Engineer: This site on Acinetobacter homoserine dehydrogenase mixes charged and greasy side chains across helices, strands and loops. How does a nanobody cover such a surface without stranding a charge away from water?

The target sequence is: MAHQHNKKLFFSGATAAALPTVDLFEYNLAGCQILEIEGVFTGTTNFILNDMLQHECAFTESLEKAQAKGIAEPNSSFDVDGWDTAAKITILANTVLGADLKIQDIPRQGISHVTTEHIRDWKKENIIPRLVGFIHIKNQQIQTGVELRLVPANHPFAHLQSSNKCIRVLTKEMGEFVVSGGASAPLATAAAALKDFELMLKTGC

The starting nanobody is: QVQLVESGGALVQPGGSLRLSCAASGFTFINPYLRWYRQAPGKEREWVAGMLDVGSYTSYEDSVKGRFTISRDDARNTVYLQMNSLKPEDTAVYYCNVLSLTDYWGQGTQVTVSS

Modelled complex:
Amino acid sequence: MAHQHNKKLFFSGATAAALPTVDLFEYNLAGCQILEIEGVFTGTTNFILNDMLQHECAFTESLEKAQAKGIAEPNSSFDVDGWDTAAKITILANTVLGADLKIQDIPRQGISHVTTEHIRDWKKENIIPRLVGFIHIKNQQIQTGVELRLVPANHPFAHLQSSNKCIRVLTKEMGEFVVSGGASAPLATAAAALKDFELMLKTGC
Amino acid sequence: QVQLVESGGALVQPGGSLRLSCAASGFTFINPYLRWYRQAPGKEREWVAGMLDVGSYTSYEDSVKGRFTISRDDARNTVYLQMNSLKPEDTAVYYCNVLSLTDYWGQGTQVTVSS
């Protein structure tokens, strides 16, 4: 058991001290019951959806812009089809909640079906599309998915720039916590978001 | 296979009220965007009201604000449109709609406002 605590070194060559955000993995010790974890993890989809909203252009046009700017790879199906988000939701569910999920178990919707007609309607309705990965816990059952989510303009996911990531956590005891950060390497951004989230939980639980 | 069935359409006098219902089955998404549309004869289908599950956000087309209210009953998997102070220009076929992997539409219910 003691040597198995070295699983904290799995993120880097640094020691477990680089993971004092492990309190995020030990929520039960903080006394907060997690009800929902939701996030916007993929900057490529933020760029494409923002560009479509701003210019009312087709998905393929915005994807080509993302590729030309180096934001999206020439083969960007992993991002736009929601596999990247599904992978991150799988990791979070398994590491935070002790689930035993595989990426193939995550129901998944991408963004490639969004049309200019959808965009025009959503602008009129004052709602914003985002590719959201979610983990919801109800009656001790974990539900996960990746979906195109529509949010009102005042929602934390509404006004993300292409490089932003955002994680929303709903707890029973302390309500909603939102952590967002700017772009960097994905691992650095994820570590920063988890560290900021852990700080918020220490002050609220 | 999502199915949507609207009901509650009727002939009413100006100033009257109706409540439309949309029963949904086969619904598998946790946070759907639920909408009511209407289509008057010879006109394009227009959005009337929408409801996001997130934060219980509701929104309405300007001409129906204050008169129409969208709501849902999760236990019955049903969406409602309460329509008050009905006007002749509210005469239309009313449709409910659910955004998901594929847009789903009901067959519509006729509302006629006439003296």
């Amino acid at each position: 058991m003691a040597h198995q605590h070295n699983k904290k070194l799995f993120f880097s060559g640094a020691t477990a001290a680089a993971l004092p955000t492990v309190d995020l993995f030990e929520y039960n010790l903080a006394g907060c019951q997690i009800l929902e974890i939701e996030g916007v993890f993929t900057g490529t989809t933020n760029f494409i959806l923002n560009d479509m909203l701003q210019h009312e252009c087709a998905f393929t046009e915005s994807l080509e812009k993302a590729q030309a700017k180096g934001i999206a790879e020439p083969n960007s199906s992993f991002d736009v089809d929601g596999w990247d988000t599904a992978a991150k939701i799988t990791i979070l569910a398994n590491t935070v909640l002790g689930a035993d999920l595989k990426i193939q178990d995550i129901p998944r919707q991408g963004i490639s079906h969004v049309t200019t007609e959808h965009i025009r309607d959503w602008k009129k309705e004052n709602i914003i599309p985002r590719l959201v990965g979610f983990i919801h816990i109800k009656n001790q059952q974990i539900q996960t998915g990746v979906e195109l989510r529509l949010v009102p303009a005042n929602h934390p996911f509404a006004h993300l720039q292409s490089s932003n990531k955002c994680i929303r956590v709903l707890t029973k005891e302390m309500g909603e916590f939102v952590v967002s950060g700017g772009a960097s390497a994905p691992l650095a951004t994820a570590a920063a978001a988890l560290k900021d989230f852990e700080l918020m939980l220490k002050t609220g639980c | 296979q999502v199915q949507l069935v609207e009901s509650g359409g009727a002939l009413v006098q100006p100033g009257g009220s109706l409540r439309l219902s949309c029963a949904a089955s086969g619904f598998t998404f946790i946070n759907p965007y639920l909408r009511w549309y209407r289509q008057a004869p010879g006109k394009e289908r227009e959005w009337v009201a929408g409801m996001l599950d997130v934060g219980s956000y509701t929104s309405y087309e300007d001409s129906v604000k204050g008169r129409f209210t969208i709501s849902r009953d999760d236990a019955r998997n049903t969406v409602y449109l309460q329509m008050n102070s009905l006007k002749p220009e509210d005469t239309a076929v009313y449709y409910c709609n659910v955004l998901s992997l594929t847009d789903y539409w009901g067959q519509g219910t006729q509302v006629t406002v006439s003296s």

Analyst: We can take it swap by swap, with each structure and each outcome coming from computation rather than measurement. Numbering runs sequentially along each chain, without an antibody scheme.

Engineer: Start with G55Y in the binder's CDR2. What does the glycine touch?

Analyst: Nothing can be assigned, because the starting nanobody has no reliable placement on the target. With the swap, it is predicted to bind far better and becomes the parent sequence, our best so far. Tyr55 lies against the target's Val151, Pro152 and His155. A broad ring probably supplies an anchoring surface that glycine cannot.

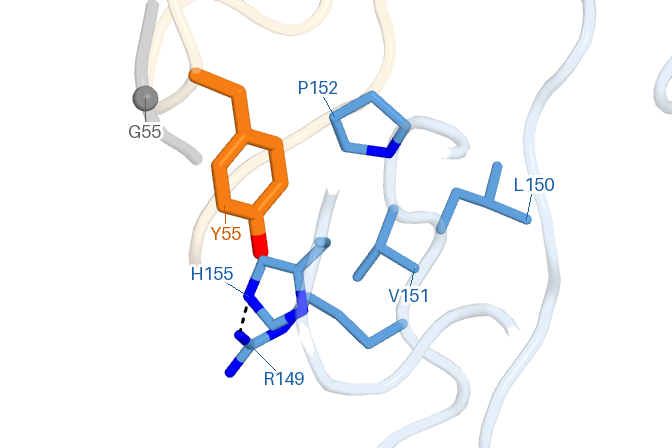
G55Y is shown by the target's Val151, Pro152 and His155, with the old side chain in gray, the new one in orange and target residues in blue. These views use one predicted model apiece and draw its polar contacts as dashes; the text goes by what most predictions agree on, which may be fewer bonds.

Engineer: What about R35Y in CDR1?

Analyst: The binder's Arg35 forms a salt bridge with the target's Glu125. The design ranks far lower and has no dependable pose, so arginine stays. Tyrosine can donate a hydrogen bond but cannot balance a negative charge, which may be essential when the binder covers this glutamate.

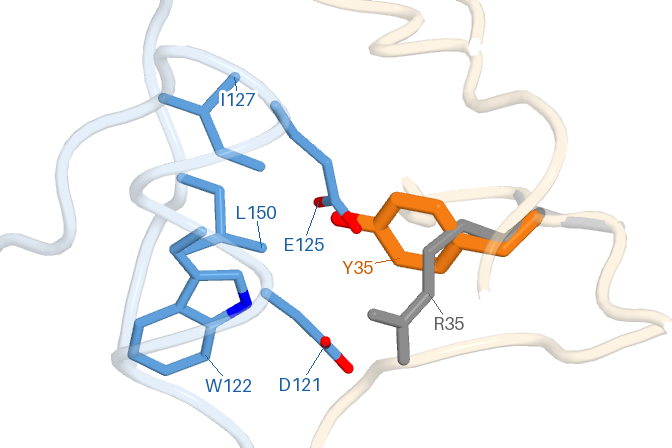
R35Y is laid onto the earlier pose, near the target's Asp121, Trp122 and Glu125.

Engineer: And L99W in CDR3?

Analyst: Leu99 rests against the target's Trp122. This swap is predicted to stabilize the complex, and it joins the parent sequence. Trp99 keeps that contact and also reaches the target's His118, Leu148 and Leu150, although the binder's Leu52 lets go of Leu150. The larger ring seems to fill a hydrophobic space between helix and strand.

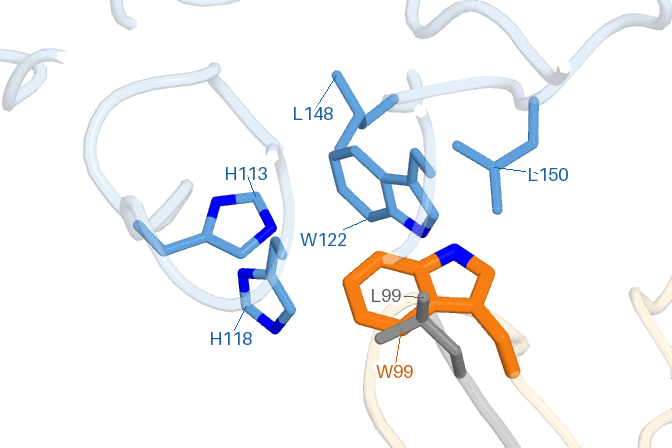
L99W is shown among the target's His118, Trp122, Leu148 and Leu150.

Engineer: How does N31D/R35Y/Y55S/S59D fare?

Analyst: In the parent sequence, Asn31 grazes the target's Arg149 and Ser59 grazes Glu125. Arg35 pairs with Glu125, and Tyr55 covers Val151, Pro152 and His155. The combination is predicted to bind far more weakly and is dropped. No trustworthy pose remains. R35Y was very damaging alone and could be explanation enough, so the other swaps cannot be judged individually.

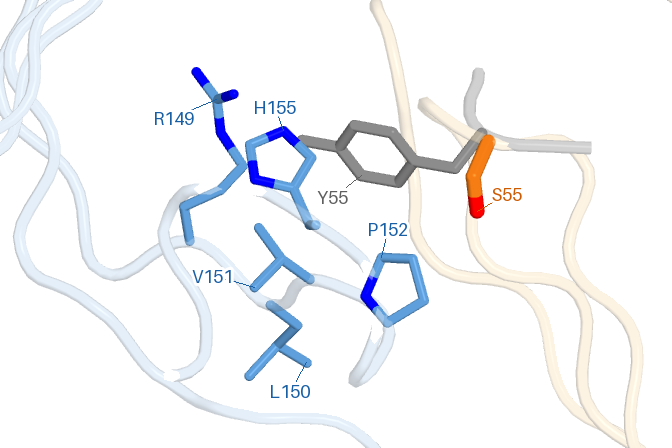
Y55S from this design is laid onto the earlier pose, beside the target's Val151, Pro152 and His155.

Engineer: What does W99I do?

Analyst: Trp99 spans the target's His118, Trp122, Leu148 and Leu150. The isoleucine design ranks lower, so tryptophan is retained. Ile99 reaches only Trp122. Elsewhere, the binder's Ile30 gains packing on Gln143, Leu52 regains Leu150 and Tyr55 hydrogen-bonds to His155, while Leu101 loses its packing on Gln109. As both leucine and isoleucine trail tryptophan, the space probably needs breadth as well as greasiness.

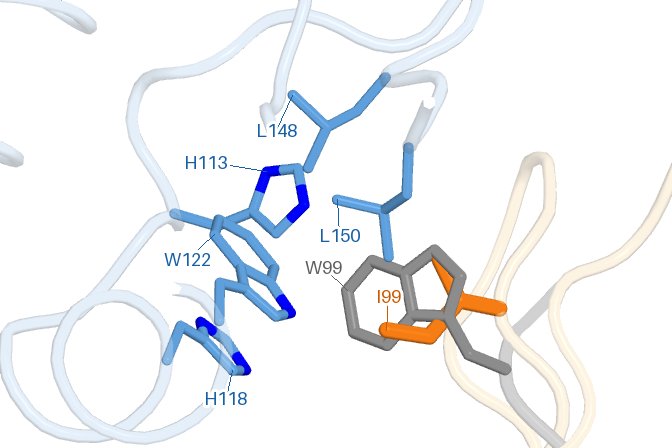
W99I is shown with the target's His118, Trp122, Leu148 and Leu150.

Engineer: Take L52W/Y57F/S59Y/D103A. What do those residues contribute?

Analyst: Leu52 sits against the target's Ile127 and Val151. Tyr57 hydrogen-bonds to the backbone of Glu125 and Asn126 while packing on Ile127 and Pro152. Ser59 and Asp103 only brush Glu125 and His118, respectively. Together the swaps are predicted to be strongly deleterious, and the parent sequence stands. The binder can no longer be placed with confidence. Phenylalanine lacks the hydroxyl of Tyr57, and the added rings may crowd the interface, but neither cause is isolated.

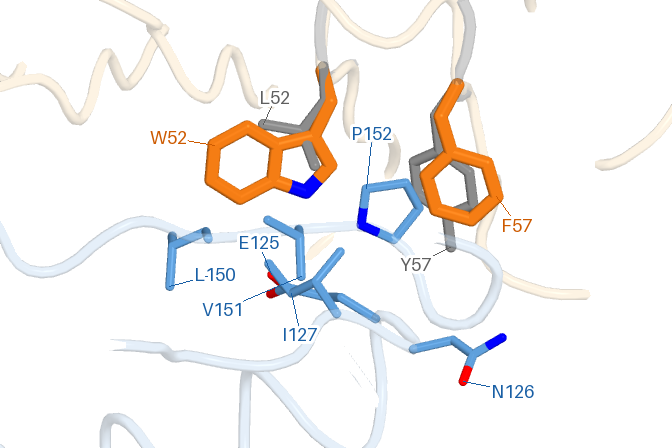
Y57F and L52W are laid onto the earlier pose, near the target's Glu125, Asn126, Ile127, Val151 and Pro152.

Engineer: What happens with Y55R?

Analyst: Tyr55 lies on the target's Val151, Pro152 and His155. The swap is predicted to be about neutral and is not carried forward. Arg55 packs on Pro152, Asn154 and Pro156 and makes a salt bridge with Glu176. The binder's Asn31 and Leu52 also gain packing on Arg149 and Pro152, respectively, and Tyr37 hydrogen-bonds to Glu125. One set of contacts apparently substitutes for another, so position 55 need not be aromatic.

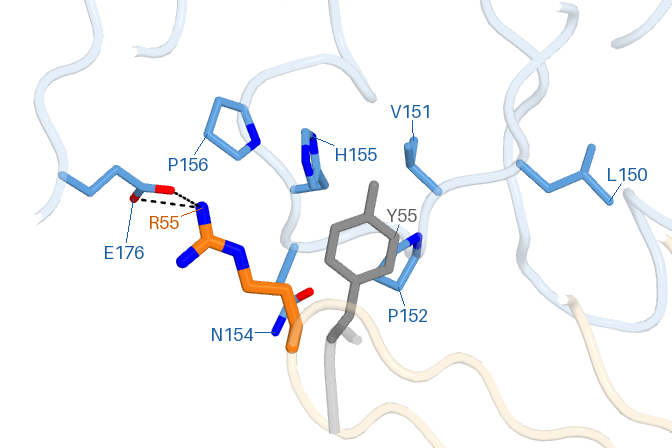
Y55R is shown with the target's Pro152, Asn154, His155, Pro156 and Glu176.

Engineer: And L52V?

Analyst: Leu52 contacts the target's Ile127 and Val151. With valine the design ranks about level, and the parent sequence keeps leucine. Val52 only skims Ile127 and Leu150, while the binder's Tyr37 gains a hydrogen bond to Glu125. Either leucine's packing contributes little or that bond offsets its loss.

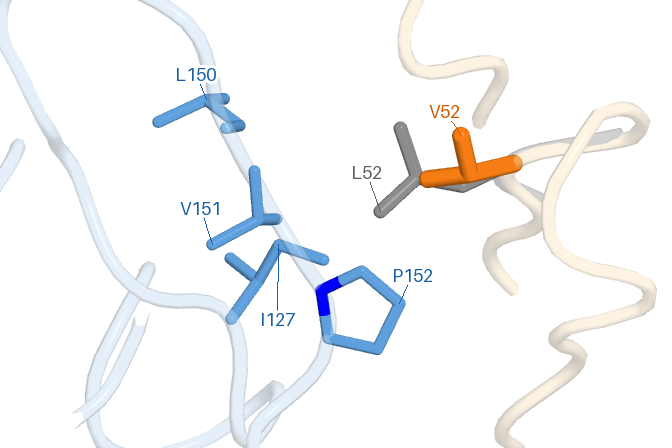
L52V is shown near the target's Ile127, Leu150 and Val151.

Engineer: How about Y33K in CDR1?

Analyst: Tyr33 hydrogen-bonds to the target's Glu125 and packs against it, Ile127 and Leu150. The lysine version is predicted to bind worse and is set aside. Lys33 does form a salt bridge with Glu125 and still touches Ile127 and Leu150, and the binder's Leu52 picks up Leu150. The contacts alone don't explain the decline. Perhaps a rigid ring fits the greasy surface better, and Glu125, already paired with Arg35, gains little from another positive charge.

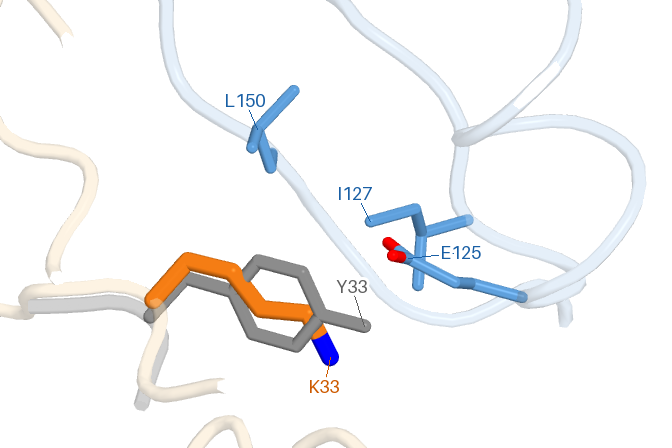
Y33K is shown against the target's Glu125, Ile127 and Leu150.

Engineer: What about I30R, in the same loop?

Analyst: Ile30 makes only glancing contact with the target's Gln143. Arginine is predicted to be beneficial and enters the parent sequence. Arg30 packs on the target's Phe134 and forms a salt bridge with Glu147, though it also approaches the like-charged Arg149. Its reach and charge likely turn a nearly idle position into a useful one, outweighing that repulsion.

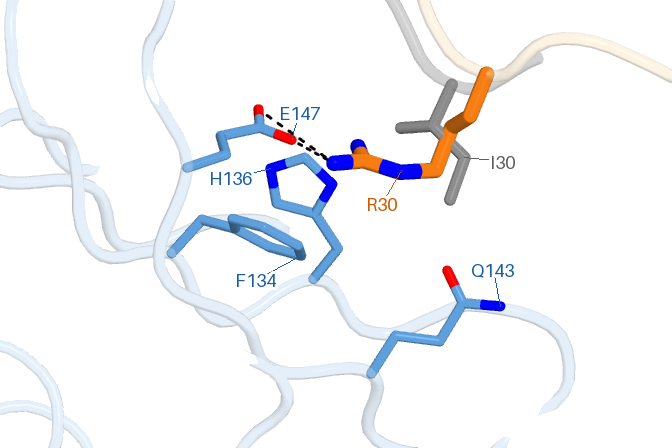
I30R is shown with the target's Phe134, His136, Gln143 and Glu147.

Engineer: Consider L34M/V54E/S100K/L101G.

Analyst: Leu34, Val54 and Ser100 have no consistent contact with the target. Leu101 packs on the target's Gln109 and hydrogen-bonds to it through the backbone. This design is predicted to bind more tightly, and the whole set passes into the parent sequence.

Met34 and Glu54 still make no lasting contact. Lys100 forms a salt bridge with the target's Glu147, and the Gly101 backbone bonds to both Gln109 and His113. The binder's Arg30 leaves Phe134, Glu147 and the vicinity of Arg149. It now pairs with Glu36 and both packs on and hydrogen-bonds to His136. The gain may come from giving each acid its own partner, or from glycine letting the loop settle closer, but no swap can be credited alone.

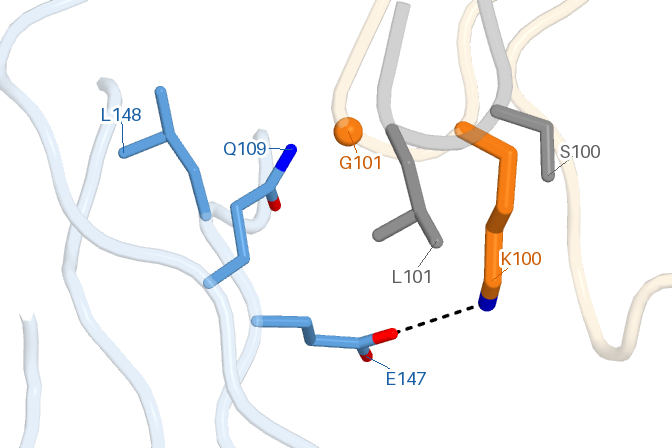
L101G and S100K are shown near the target's Gln109, Glu147 and Leu148.

Engineer: What is the result for Y33N/Y55L/K100L/D103T?

Analyst: Tyr33 engages the target's Glu125, Ile127 and Leu150, and Tyr55 covers Val151, Pro152 and His155. Lys100 pairs with Glu147, and Asp103 now hydrogen-bonds to His118. Replacing them is predicted to destabilize the complex greatly, so the parent sequence is unchanged. No credible pose emerges. Removing ring packing and polar partners together plausibly leaves too little support, though the share of each swap is unknown.

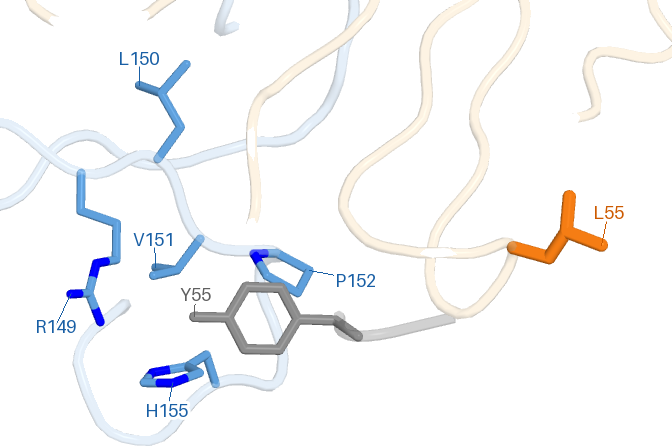
Y55L from this design is laid onto the earlier pose, by the target's Val151, Pro152 and His155.

Engineer: And T102R in CDR3?

Analyst: Thr102 just brushes the target's Gln109. Predicted binding is essentially unchanged, and threonine stays. Arg102 also only brushes Gln109, which suggests that an added charge does little without a partner in reach.

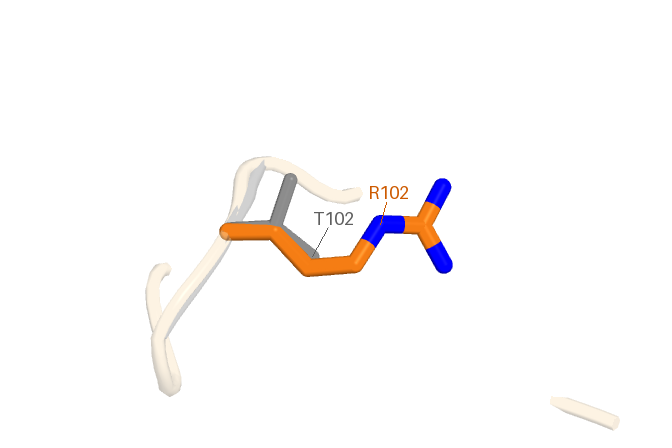
T102R is shown in close-up, with no target residue near enough to be drawn.

Engineer: What does S59Y do by itself?

Analyst: Ser59, in CDR2, lightly touches the target's Glu125. The design ranks lower and is not kept. Tyr59 packs on Glu125, and the binder's Trp47 gains a hydrogen bond to that residue. However, Trp47 loses its packing on Lys124, Tyr57 loses its bond to the Asn126 backbone, and Gly101 loses its bond to Gln109. The bulky ring may nudge the binder out of register, costing more than it adds.

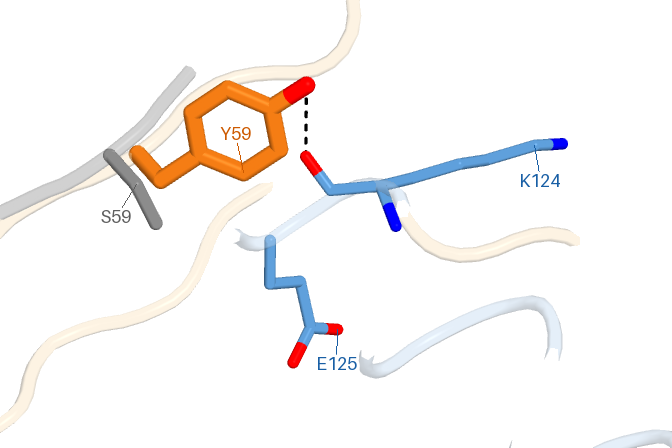
S59Y is shown beside the target's Lys124 and Glu125.

Engineer: And S56G, also in CDR2?

Analyst: Ser56 has no persistent contact with the target. The swap is predicted to be roughly neutral, and serine remains. Gly56 makes no steady contact either, so this side chain appears to matter little to the interface.

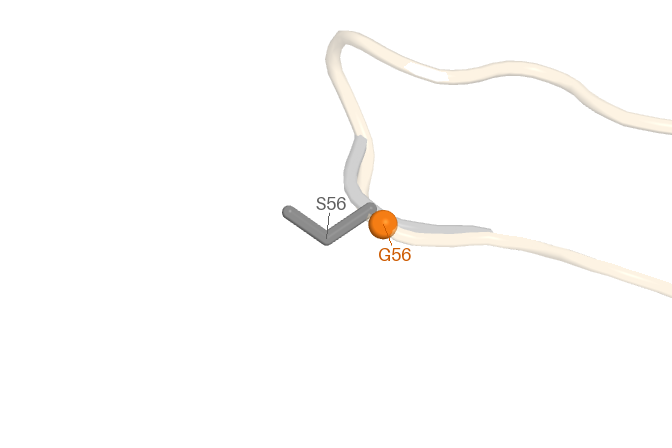
S56G is shown in close-up, where no target residue lies close enough to draw.

Engineer: Which design comes out best overall?

Analyst: The one carrying I30R/L34M/V54E/G55Y/L99W/S100K/L101G. It is predicted to bind far better than the start, with a confidently modelled interface.

Its sequence is: QVQLVESGGALVQPGGSLRLSCAASGFTFRNPYMRWYRQAPGKEREWVAGMLDEYSYTSYEDSVKGRFTISRDDARNTVYLQMNSLKPEDTAVYYCNVWKGTDYWGQGTQVTVSS

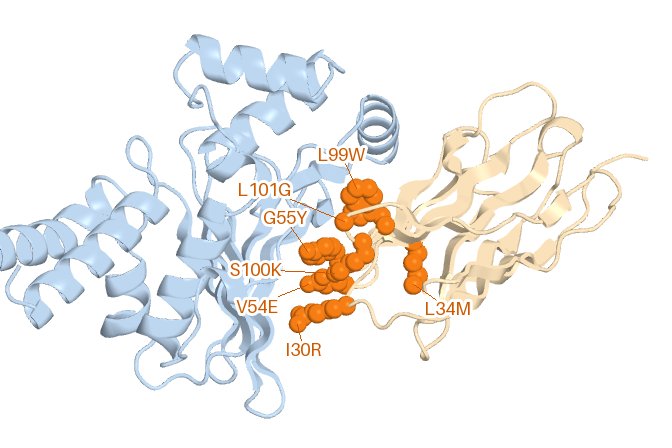
The final complex is shown with the target in pale blue, the binder in pale orange and the side chains that differ from the start as orange spheres.

Engineer: So what does this target want from a binder?

Analyst: The predictions favor large side chains on its hydrophobic patches. The binder's Trp99 spans the target's His118, Trp122, Leu148 and Leu150. Tyr55 covers the area around Pro152, where arginine does about as well through different contacts.

They also favor positive partners for the target's acids: Arg35 for Glu125, Arg30 for Glu36, and Lys100 for Glu147, though the lysine's benefit is seen only in combination. Arg30 still lies near the target's Arg168, a possible cost. Tyr33 suits the spot where Glu125 meets Ile127 and Leu150, offering both a hydroxyl and a ring.

Supporting contacts, whose individual worth is not established, come from Tyr57 on the backbone of Glu125 and Asn126, the Gly101 backbone on Gln109 and His113, and Asp103 on His118. In the framework, Tyr37 meets Asp121 and Trp47 rests on Lys124 and Glu125.

Binder positions 52, 56 and 102 tolerate the single swaps tried. The predictions argue against giving up the charge at 35, shrinking 99 to an aliphatic residue, trading the ring at 33 for lysine, or putting a bulky tyrosine at 59.